The target is an antitoxin SocA-like Panacea domain-containing protein from Clostridia.

Target sequence: MKLEALIAYLADKTVIRGKKALQKLVYFCTEIGVPVYASFRMHIYGPYSNEVAEELSEAITKEIIKLSYDGFSFTKGNTCQKYIDEHKQDIDAYRAKIDRVLDTFGKLSPLDLELYATVHFIATALQEAYGNVDEQKVIAEVYRAKGGKFTFSQIKQAYDNLITWGWLIKH

Starting minibinder: QELDESGLSGFGRIILKQAIEQAGRSPLLYVNKNGIHEAASLEEIVEVLRREDQVFMRESPEELENARF

Modelled complex:
Amino acid sequence: MKLEALIAYLADKTVIRGKKALQKLVYFCTEIGVPVYASFRMHIYGPYSNEVAEELSEAITKEIIKLSYDGFSFTKGNTCQKYIDEHKQDIDAYRAKIDRVLDTFGKLSPLDLELYATVHFIATALQEAYGNVDEQKVIAEVYRAKGGKFTFSQIKQAYDNLITWGWLIKH
Amino acid sequence: QELDESGLSGFGRIILKQAIEQAGRSPLLYVNKNGIHEAASLEEIVEVLRREDQVFMRESPEELENARF
């Protein structure tokens, strides 16, 4: 599935509340198994993909999305429907997964998206490196990495929600 | 020849993994509270990660601006 198709579908379904929000929504799409080419690495504002940043620029140029009046949000552009139609088969194949991301994260603020994606990324990376890692270890590592930007309580709530929603698996 | 990972936090090891993947493809740029820096080696990255909690690898200077919004 092409990133342009995913961006077109997301913009048709919701107002994208900035570049940071797009990055985090695509991150969760890749994590639930939507097969787009985007490699995510930990940056200061959470998981980030250069591929998504480049495709955002292309999507604006192609008028798939447009910068809204507020100067930072993105809404569907004049060609959005054209790209949805061109990619209909791929979108239909992964629609349920994309819709689950939108249902869970689509209305969150950019700051909340940063929190949830950061917790998810660090938890997943620690589990891959060390096997089963307890909740307190994940919370401590996130708190340290973010330099106190989010409180222990905020991080714990995000971790617990990701477990409850099935985005993380507890042992 | 192996990097000595002793004393690294869990997050420090995540960042080191990113630095290892980046090595040989681009300069070893990292960001901390004092700005953007270039490390001469992976051993320098390990030493930085032992001392500092908020270290993030970058492939280019432009990535910070693109990630902010």
């Amino acid at each position: 599935m092409k990133l342009e198709a995913l961006i077109a579908y997301l913009a048709d379904k919701t107002v994208i509340r900035g570049k940071k929000a797009l990055q985090k929504l695509v991150y969760f799409c890749t994590e639930i198994g939507v097969p787009v080419y985007a490699s995510f690495r930990m940056h200061i504002y959470g998981p980030y993909s250069n591929e998504v940043a480049e495709e955002l620029s292309e999507a604006i140029t192609k008028e798939i999305i447009k910068l809204s009046y507020d100067g930072f949000s993105f809404t569907k552009g004049n060609t959005c429907q054209k790209y949805i139609d061109e990619h209909k088969q791929d979108i239909d194949a992964y629609r349920a997964k994309i819709d689950r991301v939108l249902d869970t994260f689509g209305k969150l603020s950019p700051l909340d998206l940063e929190l949830y994606a950061t917790v998810h990324f660090i938890a997943t990376a620690l589990q891959e490196a060390y096997g089963n890692v307890d909740e307190q270890k994940v919370i401590a590592e996130v708190y340290r990495a973010k330099g106190g930007k989010f409180t222990f309580s905020q991080i714990k709530q995000a971790y617990d929600n990701l477990i409850t929603w099935g985005w993380l698996i507890k042992h | 020849q192996e990097l000595d990972e002793s004393g690294l936090s869990g997050f420090g090891r995540i960042i080191l993994k990113q630095a290892i993947e980046q090595a040989g493809r681009s300069p070893l740029l990292y960001v901390n509270k004092n700005g953007i820096h270039e490390a001469a080696s992976l051993e320098e990255i390990v030493e930085v990660l032992r001392r500092e909690d908020q270290v993030f690898m970058r492939e280019s200077p432009e990535e910070l601006e693109n990630a902010r919004f």

All structures here are computed, and every effect on binding is a prediction that no experiment has tested.

We begin with Q18->L/Q22->D in the binder's first helix, and the predicted effect is strongly negative. In the starting design, our first template, Q18 lies against target R41 and hydrogen-bonds to the backbone of target M42, while Q22 hydrogen-bonds to R41. Leucine cannot make a side-chain hydrogen bond, and aspartate has less reach than glutamine. Either could matter, but the variant cannot be placed reliably on the target.

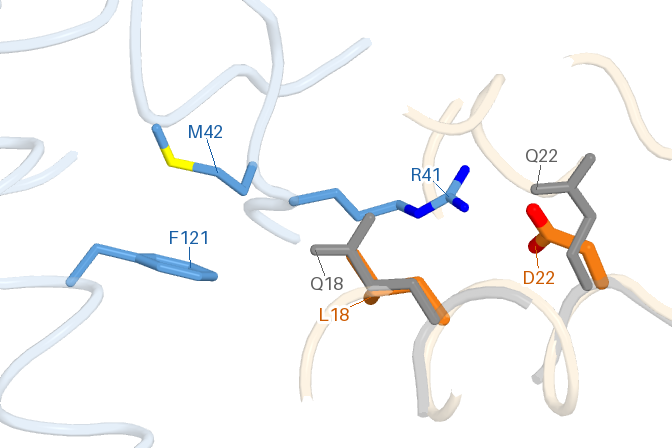
Q18->L/Q22->D overlaid on the template's pose near target R41 and M42, with old side chains gray, new ones orange and target residues blue. Dashes in these pictures mark polar contacts in a single prediction; some don't hold up in repeat predictions, and the text doesn't count them.

F11->Q/I14->A, on the same helix, is predicted to bind much worse. The template's F11 nestles against target M42, I122 and A145, and its I14 against target I122, A125 and L126. A polar amide and a small methyl group are probably poor covers for this hydrophobic patch, and no dependable binding mode emerges.

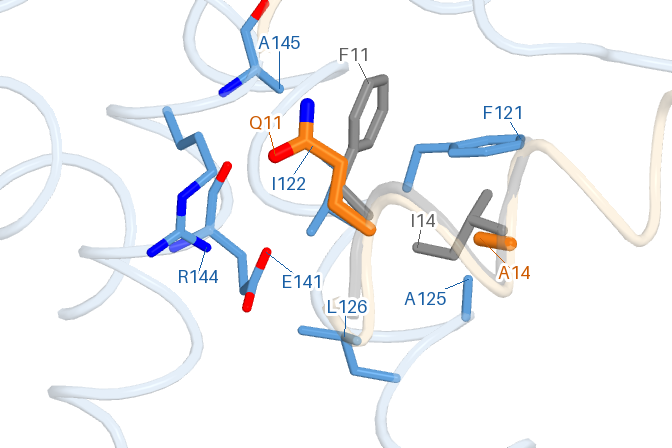
F11->Q/I14->A laid onto the template's pose beside target I122, A125, L126 and A145.

I14->M/Q54->N scores below the template. Methionine stays hydrophobic but gives up isoleucine's branched shape. In a binder loop, Q54 hydrogen-bonds to the backbone of target A145 and K146, which the shorter asparagine may not reach. The variant's placement is uncertain, so both explanations remain inferences.

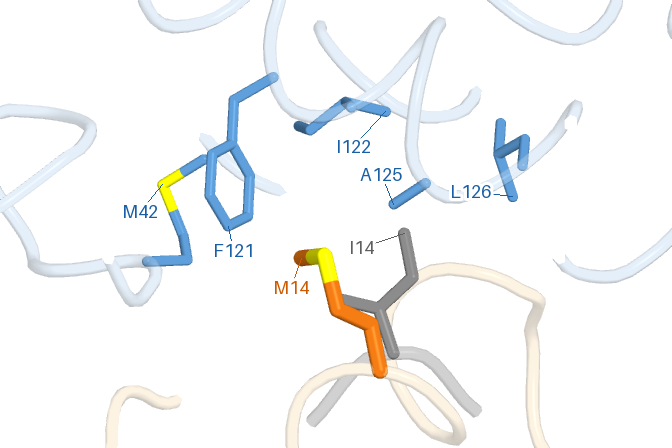
I14->M with target I122, A125 and L126.

For Q18->E/E59->K, the predicted effect is negative. The template's loop residue E59 forms a salt bridge with target R41 and a hydrogen bond with target N50. Lysine would bring a positive charge toward that arginine, while glutamate at 18 lacks glutamine's hydrogen-bond donor. Without a trustworthy model of the complex, we cannot divide the blame.

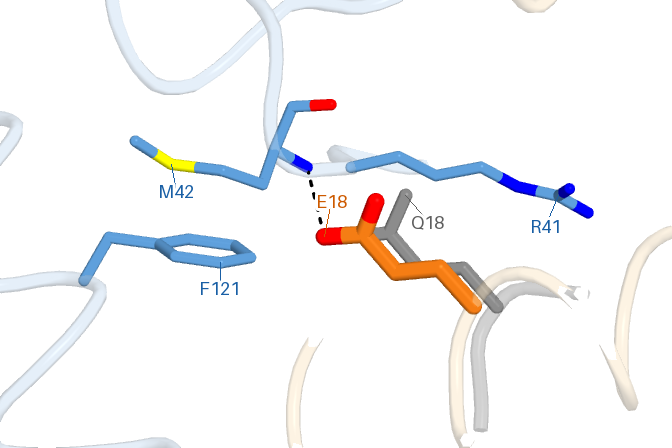
Q18->E near target R41 and M42.

F56->Y/E63->R scores level with the template and is not kept. On the binder's third strand, Y56 preserves the ring's packing against target M42, H43 and I44 and adds a hydrogen bond to the target's A145 backbone. In the third helix, R63 loses glutamate's hydrogen bonds to target H43 and N50. That helix also lets go of target Y45 and Y48, though its E65 gains a salt bridge with target K19. Gains and losses may cancel.

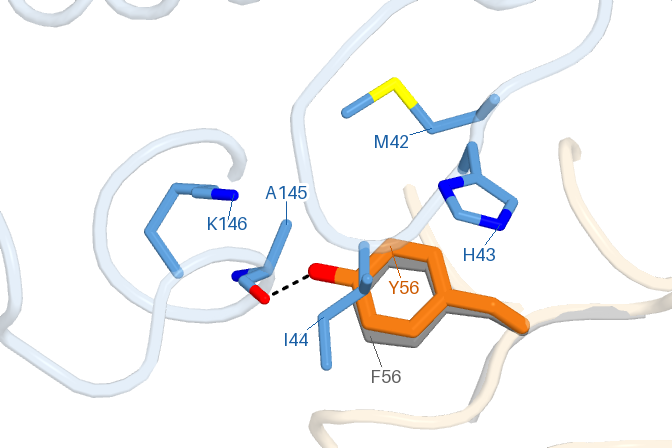
F56->Y among target M42, H43, I44 and A145.

R58->Y/N66->V is predicted to bind better and becomes the template. R58, on the third strand, had no stable contact, whereas tyrosine rests on target H43 and hydrogen-bonds to the backbone of target I44. In the third helix, N66 packed against target Y48, which valine only grazes. Binder Q18 also gains packing on target M42. The tyrosine seems the likelier source of the gain, although the substitutions arrive together.

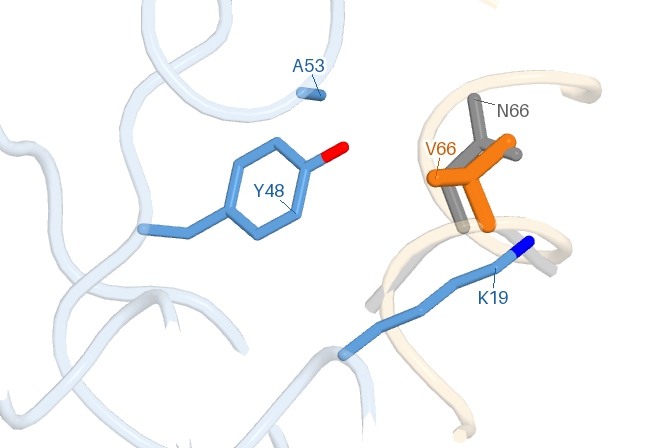
N66->V beside target K19, Y48 and A53.

With F11->L/E59->K, the score falls far below the template, and the binder finds no convincing position. Leucine is smaller than the ring that covered target M42, I122 and A145, and lysine again removes the attraction to target R41. Hydrophobicity alone may not suffice at 11, but the charge reversal clouds that reading.

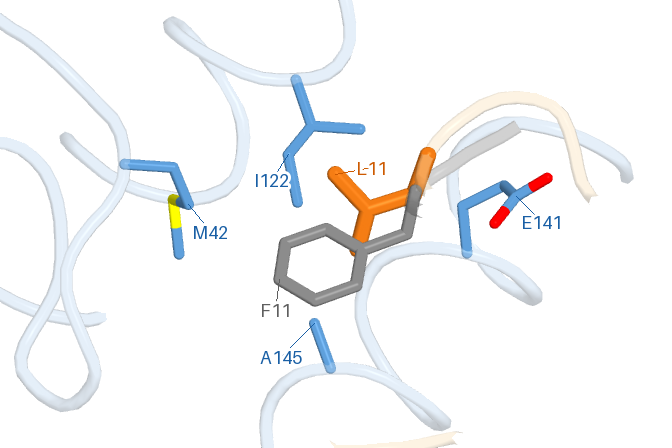
F11->L with target M42, I122, E141 and A145.

D53->I/E59->S has a negative predicted effect. In its loop, binder I53 still touches target R144 but cannot form aspartate's salt bridge. The short S59 hardly reaches target R41 and N50. Binder Y58 gains packing on target I44, apparently too little to offset the lost polar contacts.

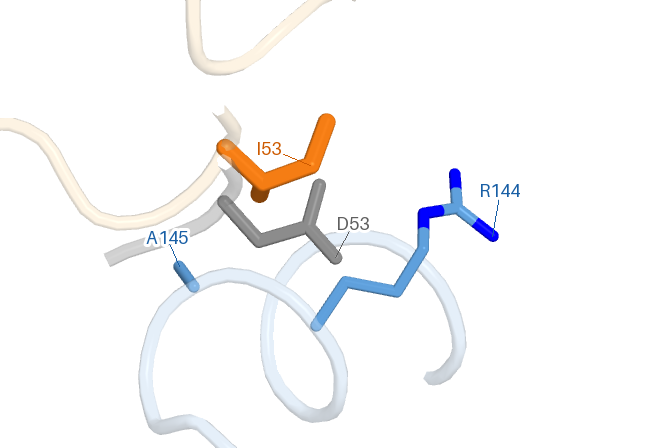
D53->I next to target R144 and A145.

M57->P/V66->N is predicted to bind worse. The restored asparagine hydrogen-bonds to target K19, and binder position 57 only brushes the target with either side chain. Its neighbor Y58, however, loses its hold on target H43 and the I44 backbone. Proline restricts the backbone and lacks an amide hydrogen, so it may distort the strand that presents the tyrosine.

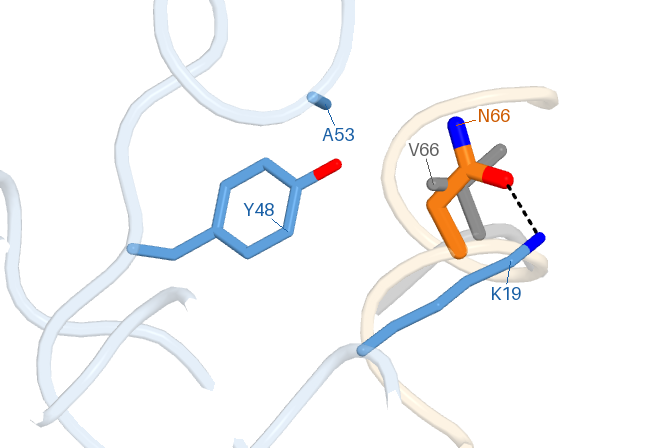
V66->N near target K19, Y48 and A53.

The predicted effect of F11->G/I14->L is sharply negative, and the binding geometry is left unresolved. Glycine removes the binder's ring altogether and tends to destabilize helices, while leucine offers a different shape to target I122, A125 and L126. Losing the ring is plausibly the greater cost.

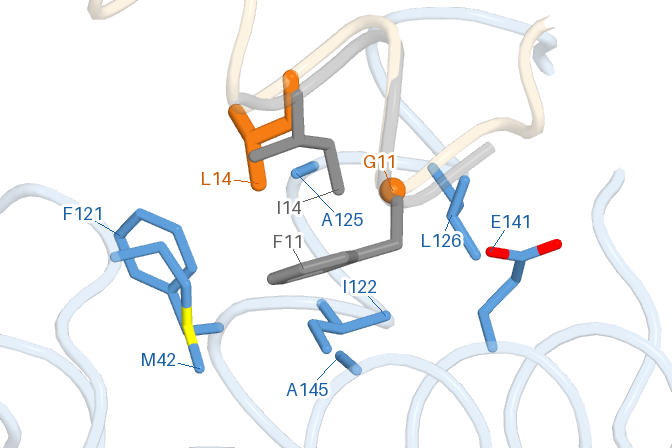
F11->G/I14->L with target M42, I122, A125, L126 and A145.

Q22->I/F69->Y leaves the prediction essentially unchanged, so the template stays. Binder I22 trades a hydrogen bond to target R41 for packing against it. At the binder's C-terminus, F69 made backbone hydrogen bonds with target K19 and K20, which tyrosine merely skims. Elsewhere, binder M57 gains a backbone hydrogen bond to R41, and Q18 loses its packing on target M42. The hydrogen bond from position 22 therefore looks dispensable.

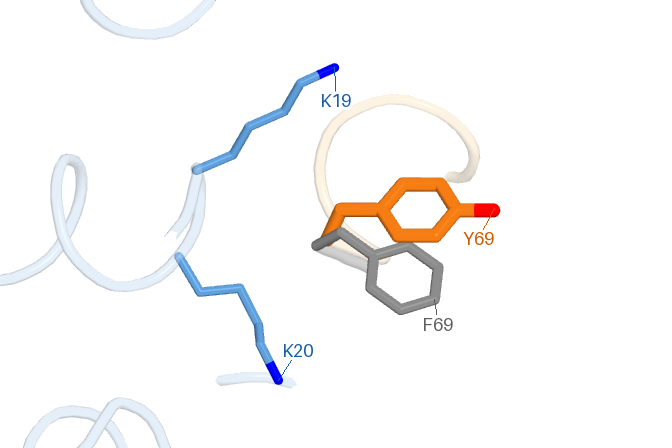
F69->Y beside target K19 and K20.

A67->S/F69->R scores above the template and is carried forward. In the third helix, serine sits against target Y48 as alanine did. Binder R69 keeps the backbone hydrogen bond with target K20, loses the one with K19, and puts a positive charge near that lysine. These contacts do not explain the gain.

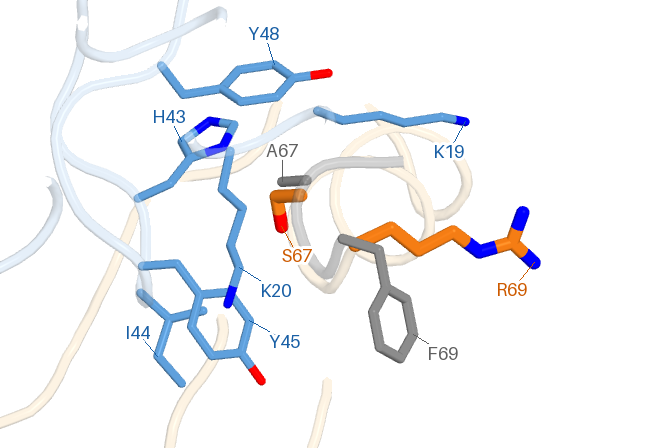
A67->S/F69->R with target K19, K20 and Y48.

Q54->V/Y58->W is predicted to bind far worse. In this template, Q54 lies on target G147, and Y58 engages target H43 and the I44 backbone. Valine is shorter and nonpolar, while tryptophan is bulkier than tyrosine and has no hydroxyl. Either might spoil the fit, but the modeled complex is too uncertain to tell.

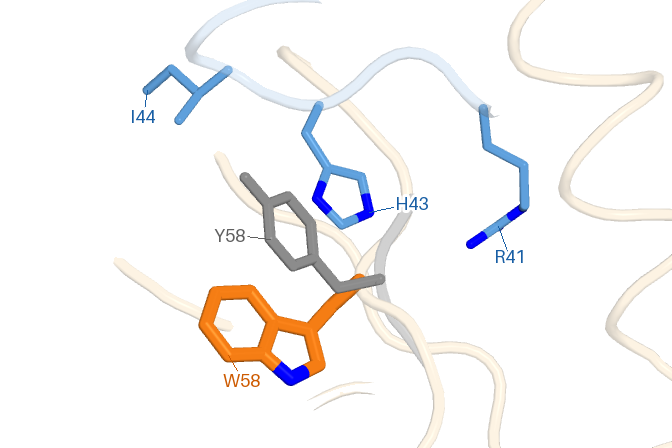
Y58->W superimposed on the template's pose near target R41, H43 and I44.

For L29->F/E59->Q, the predicted effect is positive, giving us a new template. Position 29, on the binder's first strand, has no lasting target contact before or after. Binder E59 had already lost its salt bridge in the preceding template, and glutamine keeps the hydrogen bond to target N50 while giving up packing on R41. Binder R68 exchanges packing on target Y45 for a backbone hydrogen bond to K20. Position 59 thus appears not to need a negative charge, though the source of the gain is unclear.

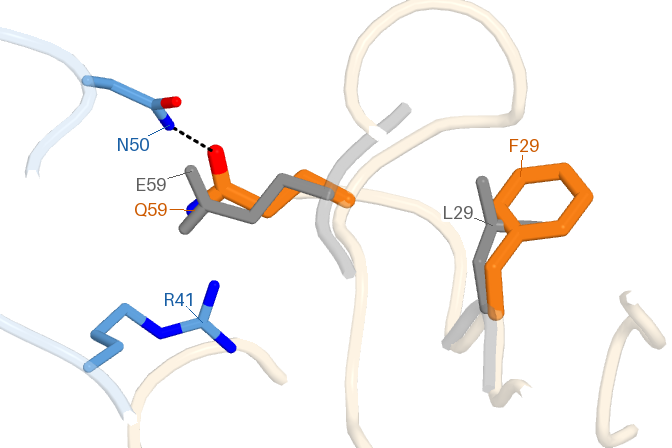
L29->F/E59->Q shown with target R41 and N50.

Q18->E/D53->S scores below the template. Binder E18 retains the hydrogen bond to the target's M42 backbone but no longer packs on that residue. Binder S53 swaps the salt bridge with target R144 for a hydrogen bond to its backbone. Binder Q59 gains contact with target R41, while E63 and R68 lose hydrogen bonds to target H43 and K20, respectively. As with isoleucine at 53, the missing salt bridge may contribute.

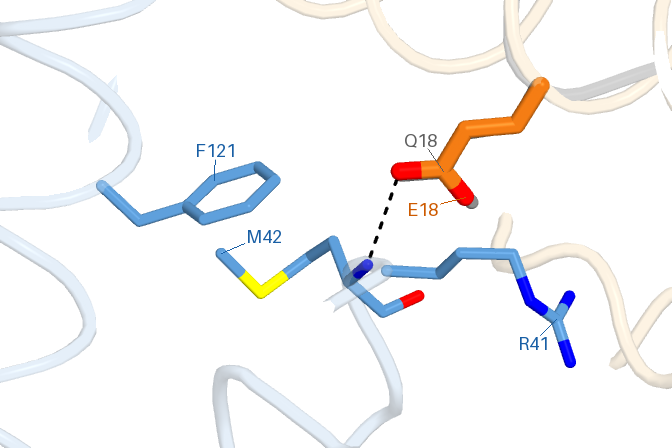
Q18->E alongside target R41 and M42.

I14->E/Y58->N has a large negative predicted effect and yields no credible arrangement of the complex. Glutamate would press a charge against hydrophobic target I122, A125 and L126, and asparagine removes the ring that covered target H43 and I44. Both probably hurt.

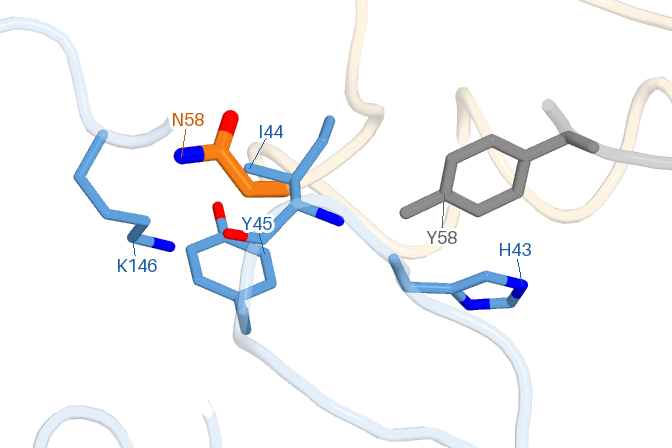
Y58->N placed on the template's pose near target H43 and I44.

The best design overall carries R58->Y/N66->V, A67->S/F69->R and L29->F/E59->Q. It is predicted to bind far better than the start, and its interface is modeled with confidence.

Final sequence: QELDESGLSGFGRIILKQAIEQAGRSPLFYVNKNGIHEAASLEEIVEVLRREDQVFMYQSPEELEVSRR

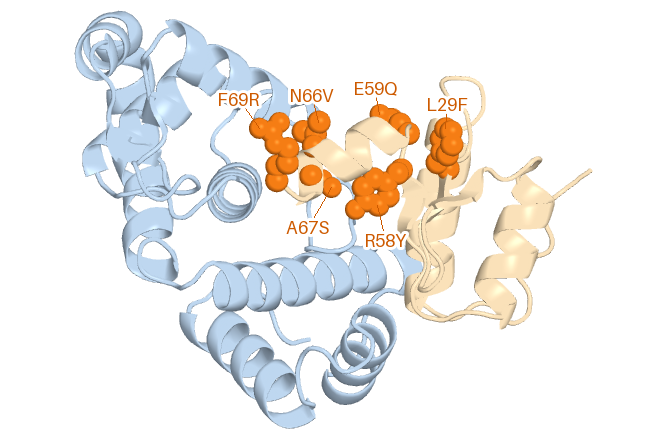
The whole final complex, with the target pale blue, the binder pale orange and side chains that differ from the start as orange spheres.

So what does this target want? Since substitutions came in pairs, each preference is an inference. The predictions favor a large aromatic side chain at binder position 11 and a branched hydrophobic one at 14, ideally phenylalanine and isoleucine, covering target M42, I122, A125, L126 and A145. They also favor rings at binder 56 and 58, along target M42 to I44: phenylalanine or tyrosine at 56, and tyrosine at 58.

Around this core, the favored polar residues are glutamine at 18 for the target's M42 backbone, aspartate at 53 for target R144, glutamine at 54 for the target backbone around K146, and glutamine or glutamate at 59 for target N50. Binder positions 22 and 63 and the C-terminal end appear more forgiving. The predictions argue against shrinking or adding polarity to 11 and 14, removing the charge at 53, putting proline at 57, replacing tyrosine at 58 with tryptophan or asparagine, and placing lysine at 59 beside target R41.